Interviewer: The target is a bacterial PIN domain-containing protein: MKVLLDTHTFLWWIAEDPLLSTGVRELLSDPQTEGFISLASVWEMAIKVSLGKLRVSAPLEKFVPEQLSLNNFQILSIDFRHISRLPSLPFHHRDLFDRLLVTQCLEENMPILSRDPVFGQYGTRQIW

The starting design is a 75-residue minibinder: DTEPIQVLIVVYDPARGAYLRAAVTYERNRRTGRLEERGFNASERPDGRPRRSSSVEDPALRAELRRAARRLAAR

Computed backbone of the complex, before any changes:
């Protein structure tokens, strides 16, 4: 099953944070699950590092690929069709990174692993 | 700014054959200016196995990882 992790879910997985639901933890532990991390989430992480809100033990350009490899996660690139879908997306919230993740879920027909109930408002399949 | 600082350490330890992982959240105390720890966890995951991590229980190793996290947070 192909799933998209939102930025918080990715960071909580790396951290082994108890805020991960039991269901998401079991799903991501299953070797048949294909986890994807959007470049939008990597961009959001880069901003948090620049602001001093996220600090990681290696430069981000080494840290992120290492985590993808360790967890067998794949990058979900941002395609023009993801971006071009944004104008038709209702404004249920203001987080520009989340709105891009929504369009990716809709275009790729992929559920999102996220605690944020706003994803359900966009008609994405949300798992938590 | 009162937003928390998240610190994530992932380091390979060849003597253990494992990745050591530590995660800490810090909040700045607005009155004293000090960074206050809001949780700490540490685990190890054997190389090549994503199935399972185990908690780091060795007090000396936990203390070392905690110190490293605090140094990173103070930068």
């Amino acid at each position: 099953m192909k799933v998209l992790l939102d930025t918080h879910t990715f960071l909580w997985w790396i951290a082994e944070d108890p805020l991960l639901s039991t269901g998401v933890r079991e799903l991501l532990s299953d070797p048949q699950t294909e986890g994807f991390i959007s470049l939008a989430s990597v961009w959001e992480m880069a901003i948090k590092v620049s602001l001093g809100k996220l600090r990681v033990s290696a430069p981000l350009e080494k840290f992120v690929p290492e985590q993808l490899s360790l967890n067998n996660f794949q990058i979900l690139s941002i395609d023009f069709r993801h971006i071009s879908r944004l104008p038709s997306l209702p404004f249920h919230h203001r987080d520009l990174f989340d709105r891009l993740l929504v369009t990716q879920c809709l275009e790729e027909n992929m559920p999102i692993l996220s605690r944020d109930p706003v994803f359900g408002q966009y008609g994405t399949r949300q798992i938590w | 700014d009162t937003e928390p600082i998240q610190v994530l350490i992932v380091v390979y330890d060849p003597a253990r054959g494992a990745y050591l992982r530590a995660a800490v959240t810090y909040e700045r105390n607005r009155r004293t200016g000090r960074l206050e720890e809001r949780g700490f966890n540490a685990s190890e995951r054997p190389d090549g196995r994503p199935r399972r991590s185990s908690s780091v229980e060795d007090p000396a190793l936990r203390a070392e990882l905690r110190r490293a996290a605090r140094r990173l947070a103070a930068r």

Where do they meet?

Designer: The binder's first strand pairs with the backbone of target Lys53, Arg55 and Ser57. Its sheet covers a hydrophobic patch including target Ile14, Phe63 and Leu70, beside acidic Glu16. All structures and binding outcomes here are computed, not measured.

Interviewer: Call the running best the template. What about changing binder Ile5 to Val and Ser43 to Asp?

Designer: Ile5 grazes the target, while Ser43 hydrogen-bonds to target Glu16. Predicted binding is weaker. Asp43 puts a negative charge beside that glutamate, probably causing repulsion.

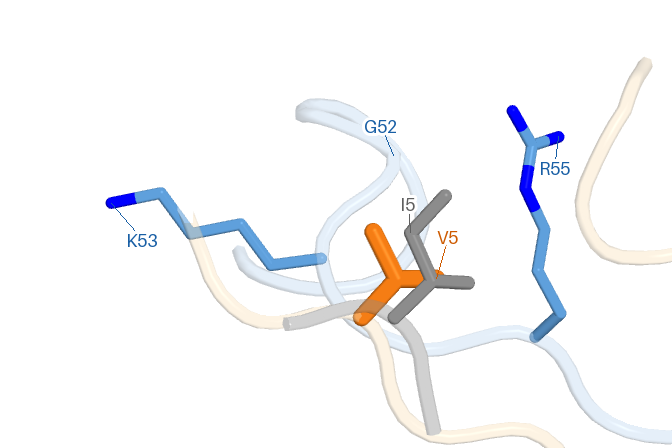
Ile5 to Val near target Gly52, Lys53 and Arg55, with the old side chain gray, the new orange and target residues blue. The close-ups each come from a single predicted structure, whose polar contacts are dashed; a bond that most other predictions lack is treated as absent in the text.

Interviewer: And Ile9 to Val with Ser43 to Asp?

Designer: Ile9 rests on target Ser57, and Ser43 bonds to target Glu16. This variant scores far below the start. Val9 keeps its contact and the acids meet again; the contacts don't clearly explain the larger drop.

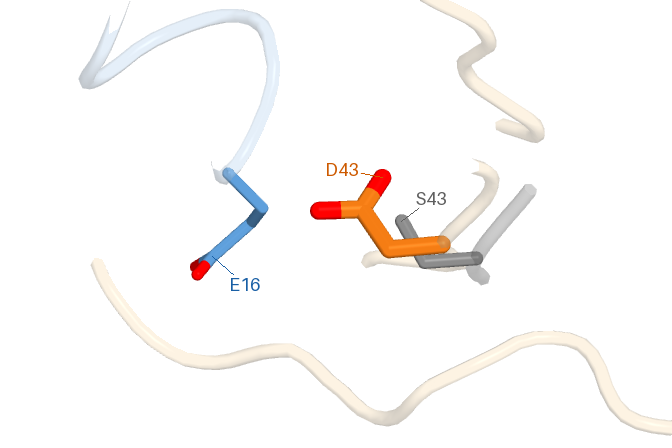
Ser43 to Asp beside target Glu16.

Interviewer: Val10 to Ser and Arg21 to Asn?

Designer: Val10 lies against target Phe63; Arg21 bonds to target Ile14's backbone and forms a salt bridge with Glu16. Predicted binding is stronger, making this the template. Ser10 keeps the backbone bond to target Ser57 and adds a hydrogen bond to Gln67, which may help offset the salt bridge Asn21 gives up.

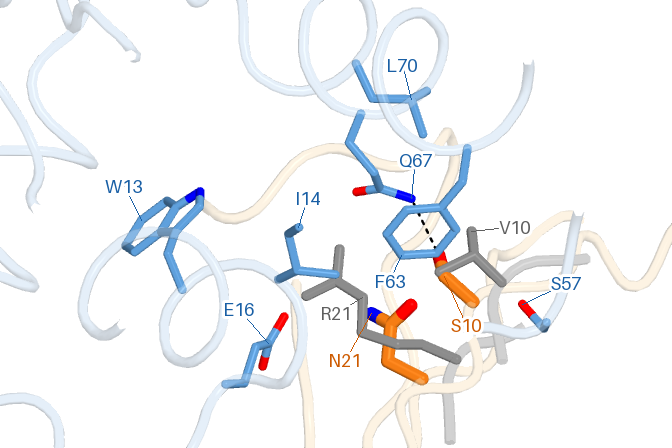
Val10 to Ser and Arg21 to Asn near target Glu16, Phe63 and Gln67.

Interviewer: What about Pro4 to Val, Val7 to Ala, Ser10 to Tyr and Leu72 to His?

Designer: Pro4 brushes target Lys53, Val7 and Leu72 contact target Arg55, and Ser10 bonds to target Gln67. The variant is expected to be a much weaker binder. Tyr10 loses that bond and lies on target Glu66 and Leu70, apparently displacing binder Tyr19.

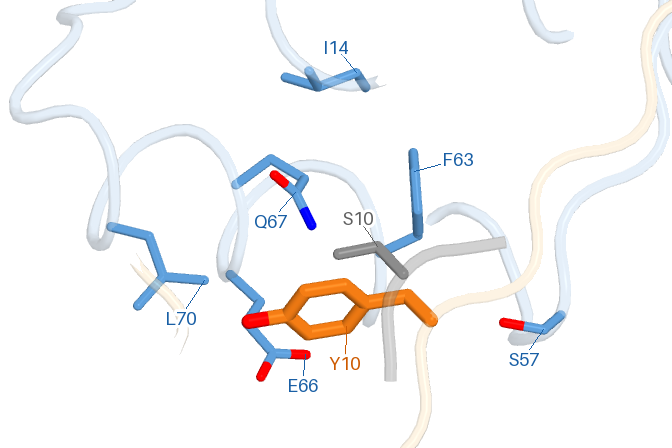
Ser10 to Tyr near target Glu66, Gln67 and Leu70.

Interviewer: Glu3 to Asp, Leu8 to Phe, Tyr19 to Met and Asp47 to Ser?

Designer: Leu8 sits on target Ile14, Ala15 and Phe63, and Tyr19 on target Glu66 and Leu70; the others hardly engage. This scores below the template. Phe8 reaches target Leu11 and Leu54, while Met19 keeps only target Leu70. Extra bulk at position 8 or lost tyrosine packing could be responsible.

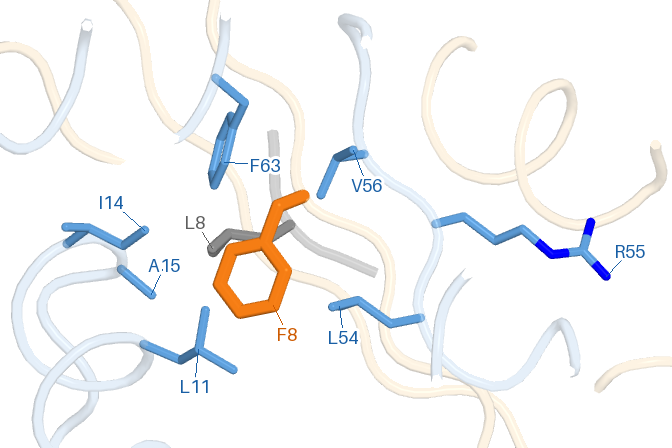
Leu8 to Phe among target Leu11, Ile14, Leu54 and Phe63.

Interviewer: Val7 to Arg, Leu8 to Ala, Ser10 to Ala and Ala73 to Lys?

Designer: Val7 and Ala73 adjoin target Arg55, Leu8 covers the hydrophobic patch, and Ser10 bonds to target Gln67. Predicted binding is far weaker. No reliable arrangement emerges, so lost packing and charge repulsion are only guesses.

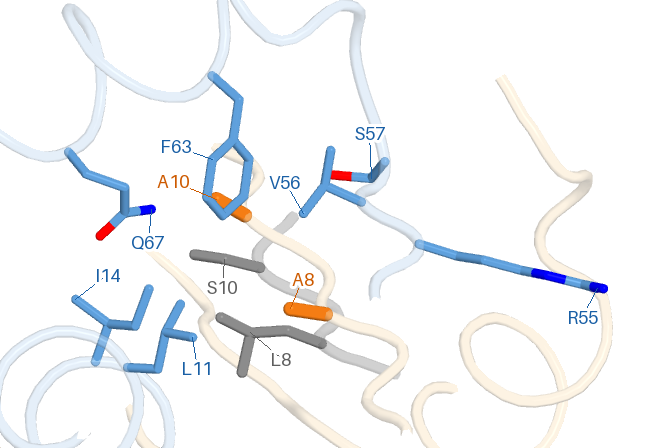
Leu8 to Ala and Ser10 to Ala with target Ile14, Phe63 and Gln67.

Interviewer: How about Pro4 to Asn, Asp47 to Leu, Leu72 to Gln and Ala74 to Leu?

Designer: Only Leu72 has a definite contact, a backbone hydrogen bond to target Arg55. The changes are predicted to diminish binding. Gln72 loses that bond, perhaps because the binder's helix shifts.

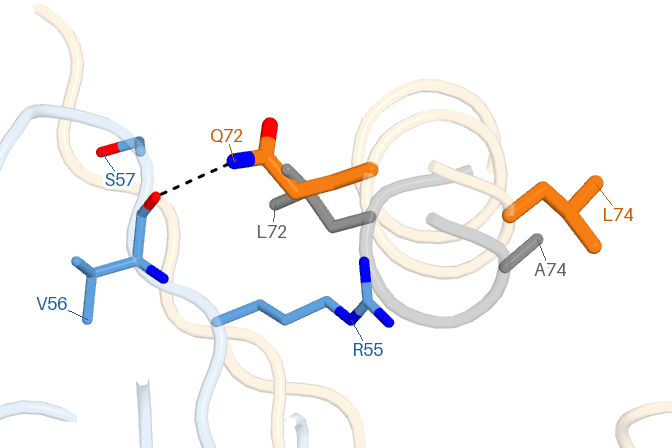
Leu72 to Gln and Ala74 to Leu near target Arg55, Val56 and Ser57.

Interviewer: Gln6 to Leu, Arg45 to Leu, Leu72 to Phe and Ala73 to Val?

Designer: Gln6 pairs with the target strand, Leu72 and Ala73 adjoin target Arg55, and Arg45 bonds to target Trp13, Glu16 and Asn71. The variant is inferior by the score. Leu6 gains packing on target Leu11 and Leu54, and Leu45 on target Leu70, but this may not repay the lost polar bonds.

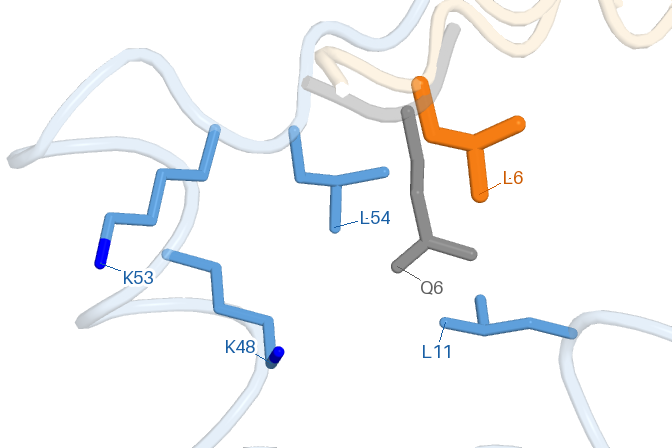
Gln6 to Leu near target Leu11, Lys53 and Leu54.

Interviewer: Leu8 to Arg and Arg45 to Phe?

Designer: Leu8 occupies the hydrophobic patch, and Arg45 holds those same polar partners. Predicted binding is weaker. Arg8 preserves strand pairing but brings charge against target Leu11 and Phe63, a likely penalty, while Phe45 trades hydrogen bonds for packing.

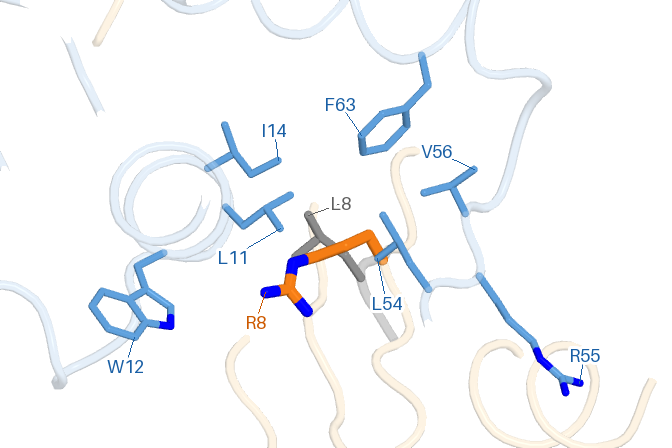
Leu8 to Arg among target Leu11, Ile14 and Phe63.

Interviewer: Ile5 to Asn and Val7 to Leu?

Designer: Ile5 skims the target strand, and Val7 leans on target Arg55. This scores below the template. Asn5 meets target Lys53 and Leu7 keeps its predecessor's contact, leaving no obvious local cause.

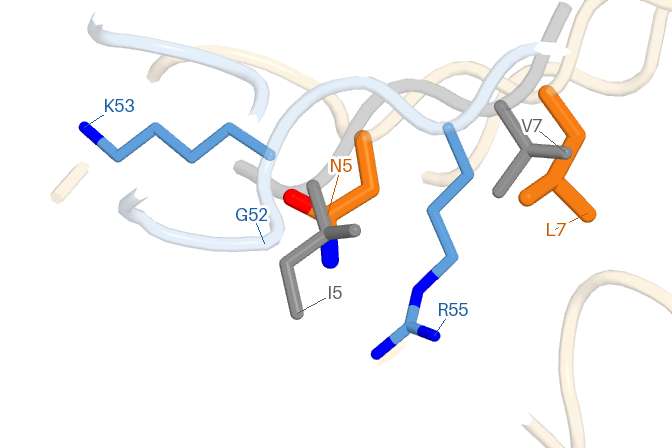
Ile5 to Asn and Val7 to Leu beside target Lys53 and Arg55.

Interviewer: What happens with Tyr19 to Asn and Arg45 to Ser?

Designer: Tyr19 contacts target Glu66 and Leu70; Arg45 reaches target Trp13, Glu16 and Asn71. A weaker binder is expected. Both replacements scarcely meet the target, probably being too short.

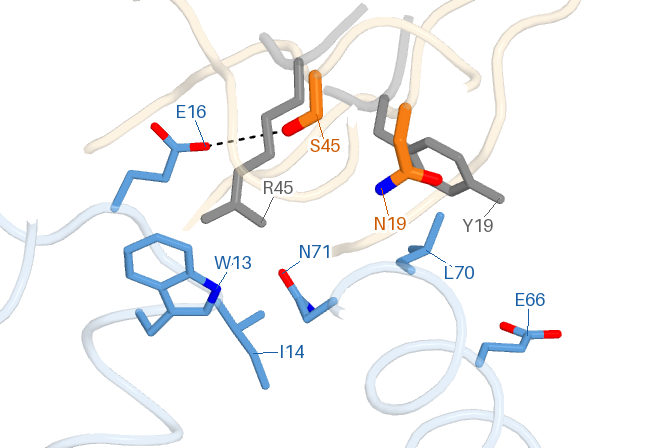
Tyr19 to Asn and Arg45 to Ser near target Glu16, Glu66 and Leu70.

Interviewer: Ser43 to Gln and Arg45 to Gln?

Designer: Both original residues touch target Glu16, Arg45 through a salt bridge. Predicted binding is about unchanged, so the template stays. Gln43 keeps its contact and Gln45 bonds to target Leu70's backbone, suggesting that a long hydrogen-bonding side chain can serve without charge.

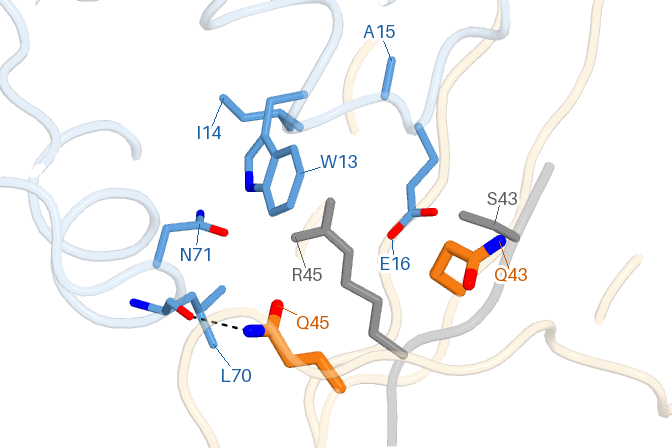
Ser43 to Gln and Arg45 to Gln near target Glu16, Leu70 and Asn71.

Interviewer: Asn41 to His and Ser43 to Ala?

Designer: Asn41 bonds to the backbone of target Ala15 and Glu16 and touches Pro18; Ser43 rests on target Glu16. This variant is superior by the score and becomes the template. His41 keeps those bonds and spreads across target Glu16, Asp17 and Pro18. Its ring may cover this loop better, with little Ala43 fitting alongside.

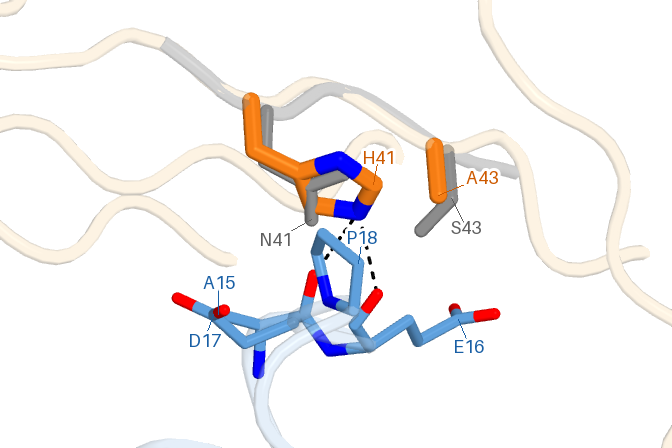
Asn41 to His and Ser43 to Ala against target Ala15 through Pro18.

Interviewer: Ile5 to Leu and Arg51 to Gly?

Designer: Ile5 makes only glancing contact, while Arg51 engages target Trp13 and Glu16. The variant scores about level, and the template stays. Leu5 meets target Lys53 and Leu54, and binder Arg45 takes over Arg51's partners, possibly compensating.

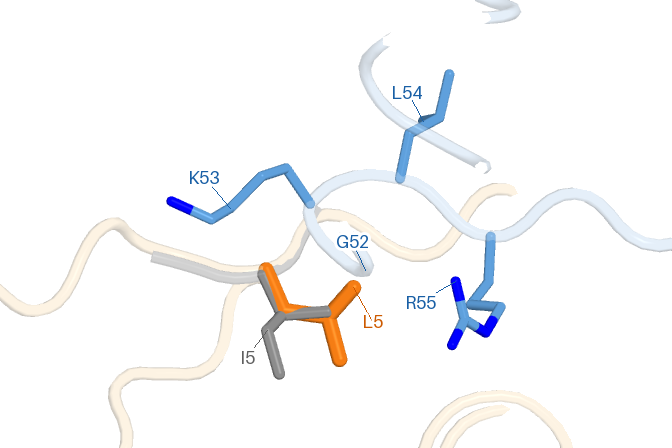
Ile5 to Leu near target Lys53 and Leu54.

Interviewer: Ile5 to Lys, Gln6 to Asp, Ser10 to Val and Arg45 to Leu?

Designer: Ile5 and Gln6 run along the target strand, Ser10 bonds to target Gln67, and Arg45 to target Leu70 and Asn71. Predicted binding is much weaker. The bonds from those last two side chains vanish, and Lys5 approaches the positive target Arg55; each could contribute.

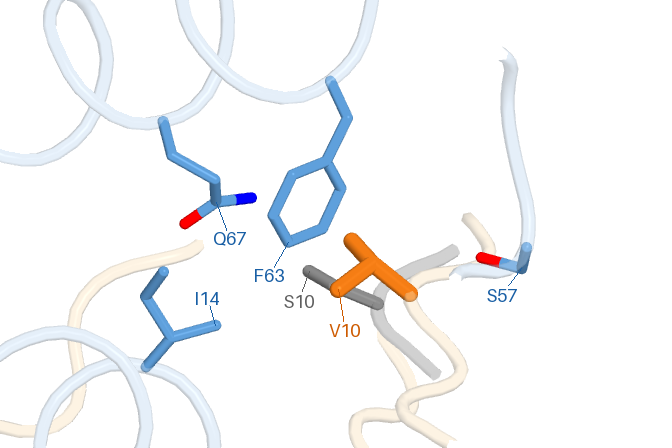
Ser10 to Val near target Ser57, Phe63 and Gln67.

Interviewer: And Gly17 to Asn, Glu36 to Val, Arg49 to Gln and Arg75 to Gln?

Designer: The first two have no lasting target contact. Arg49 bonds to target Asn72, and Arg75's backbone to target Arg55. The changes are predicted to boost binding, and all enter the template. Only Gln75 keeps a contact. Removing positive charge near target Arg55 might help, but the contacts don't settle it.

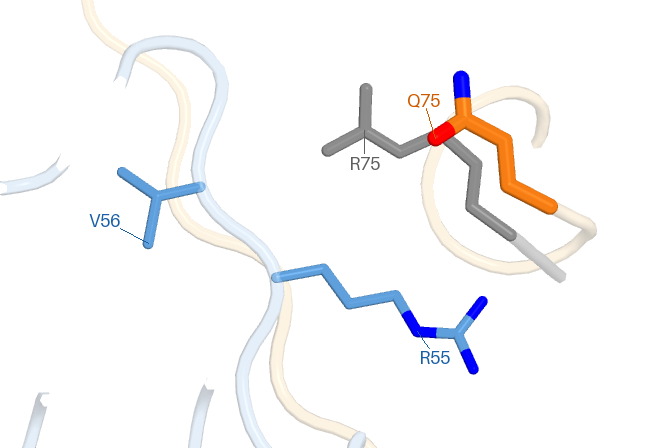
Arg75 to Gln near target Arg55 and Val56.

Interviewer: Val7 to Ala, Arg28 to Met, Pro50 to Arg and Leu72 to His?

Designer: Val7 and Arg28 lie near target Arg55, Leu72's backbone bonds to it, and Pro50 touches target Asn72. This scores far below the template. His72 loses the bond and Arg50 the packing, perhaps loosening both helix and loop.

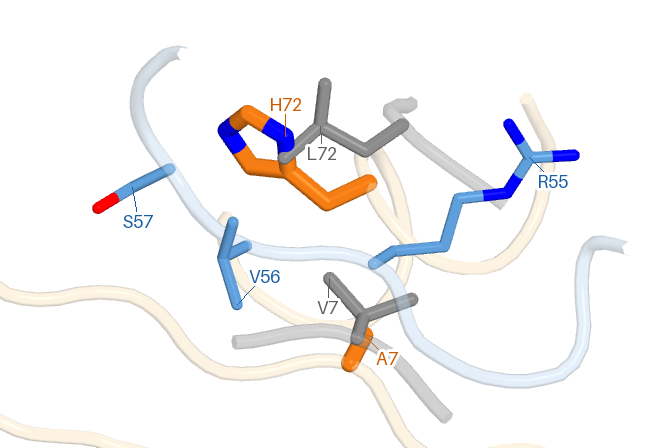
Leu72 to His and Val7 to Ala near target Arg55, Val56 and Ser57.

Interviewer: Which design is best overall?

Designer: The template carrying Ser10, Asn17, Asn21, Val36, His41, Ala43, Gln49 and Gln75, whose predicted binding is far stronger than the start's: DTEPIQVLISVYDPARNAYLNAAVTYERNRRTGRLVERGFHAAERPDGQPRRSSSVEDPALRAELRRAARRLAAQ

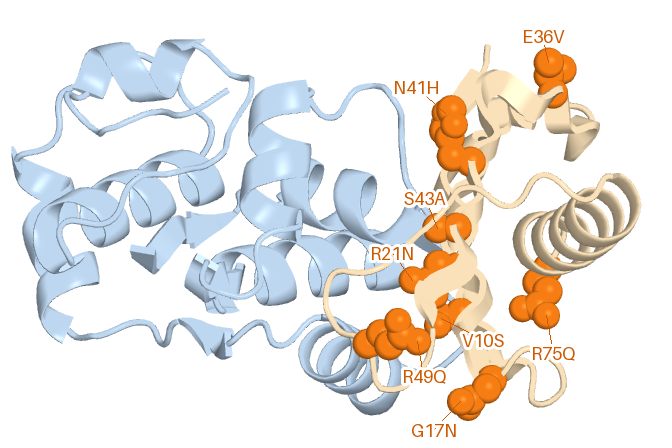
The final complex, target pale blue and binder pale orange, with side chains that differ from the start as orange spheres.

Interviewer: What does this target want from a binder?

Designer: The changes come in groups, so individual preferences are inferences. The predictions favor backbone pairing through binder positions 6 and 8, with leucine at 8 on the hydrophobic patch and a small polar serine at 10 reaching target Gln67. They favor tyrosine at 19 over target Leu70, histidine at 41 with alanine at 43 against the target's Glu16 loop, and a long hydrogen-bonding side chain at 45. Leucine at 72 appears to suit the helix end that bonds to target Arg55.

They disfavor aspartate at 43, a charged, tiny or aromatic residue at 8, nonpolar or bulky residues at 10, and short or hydrophobic ones at 45.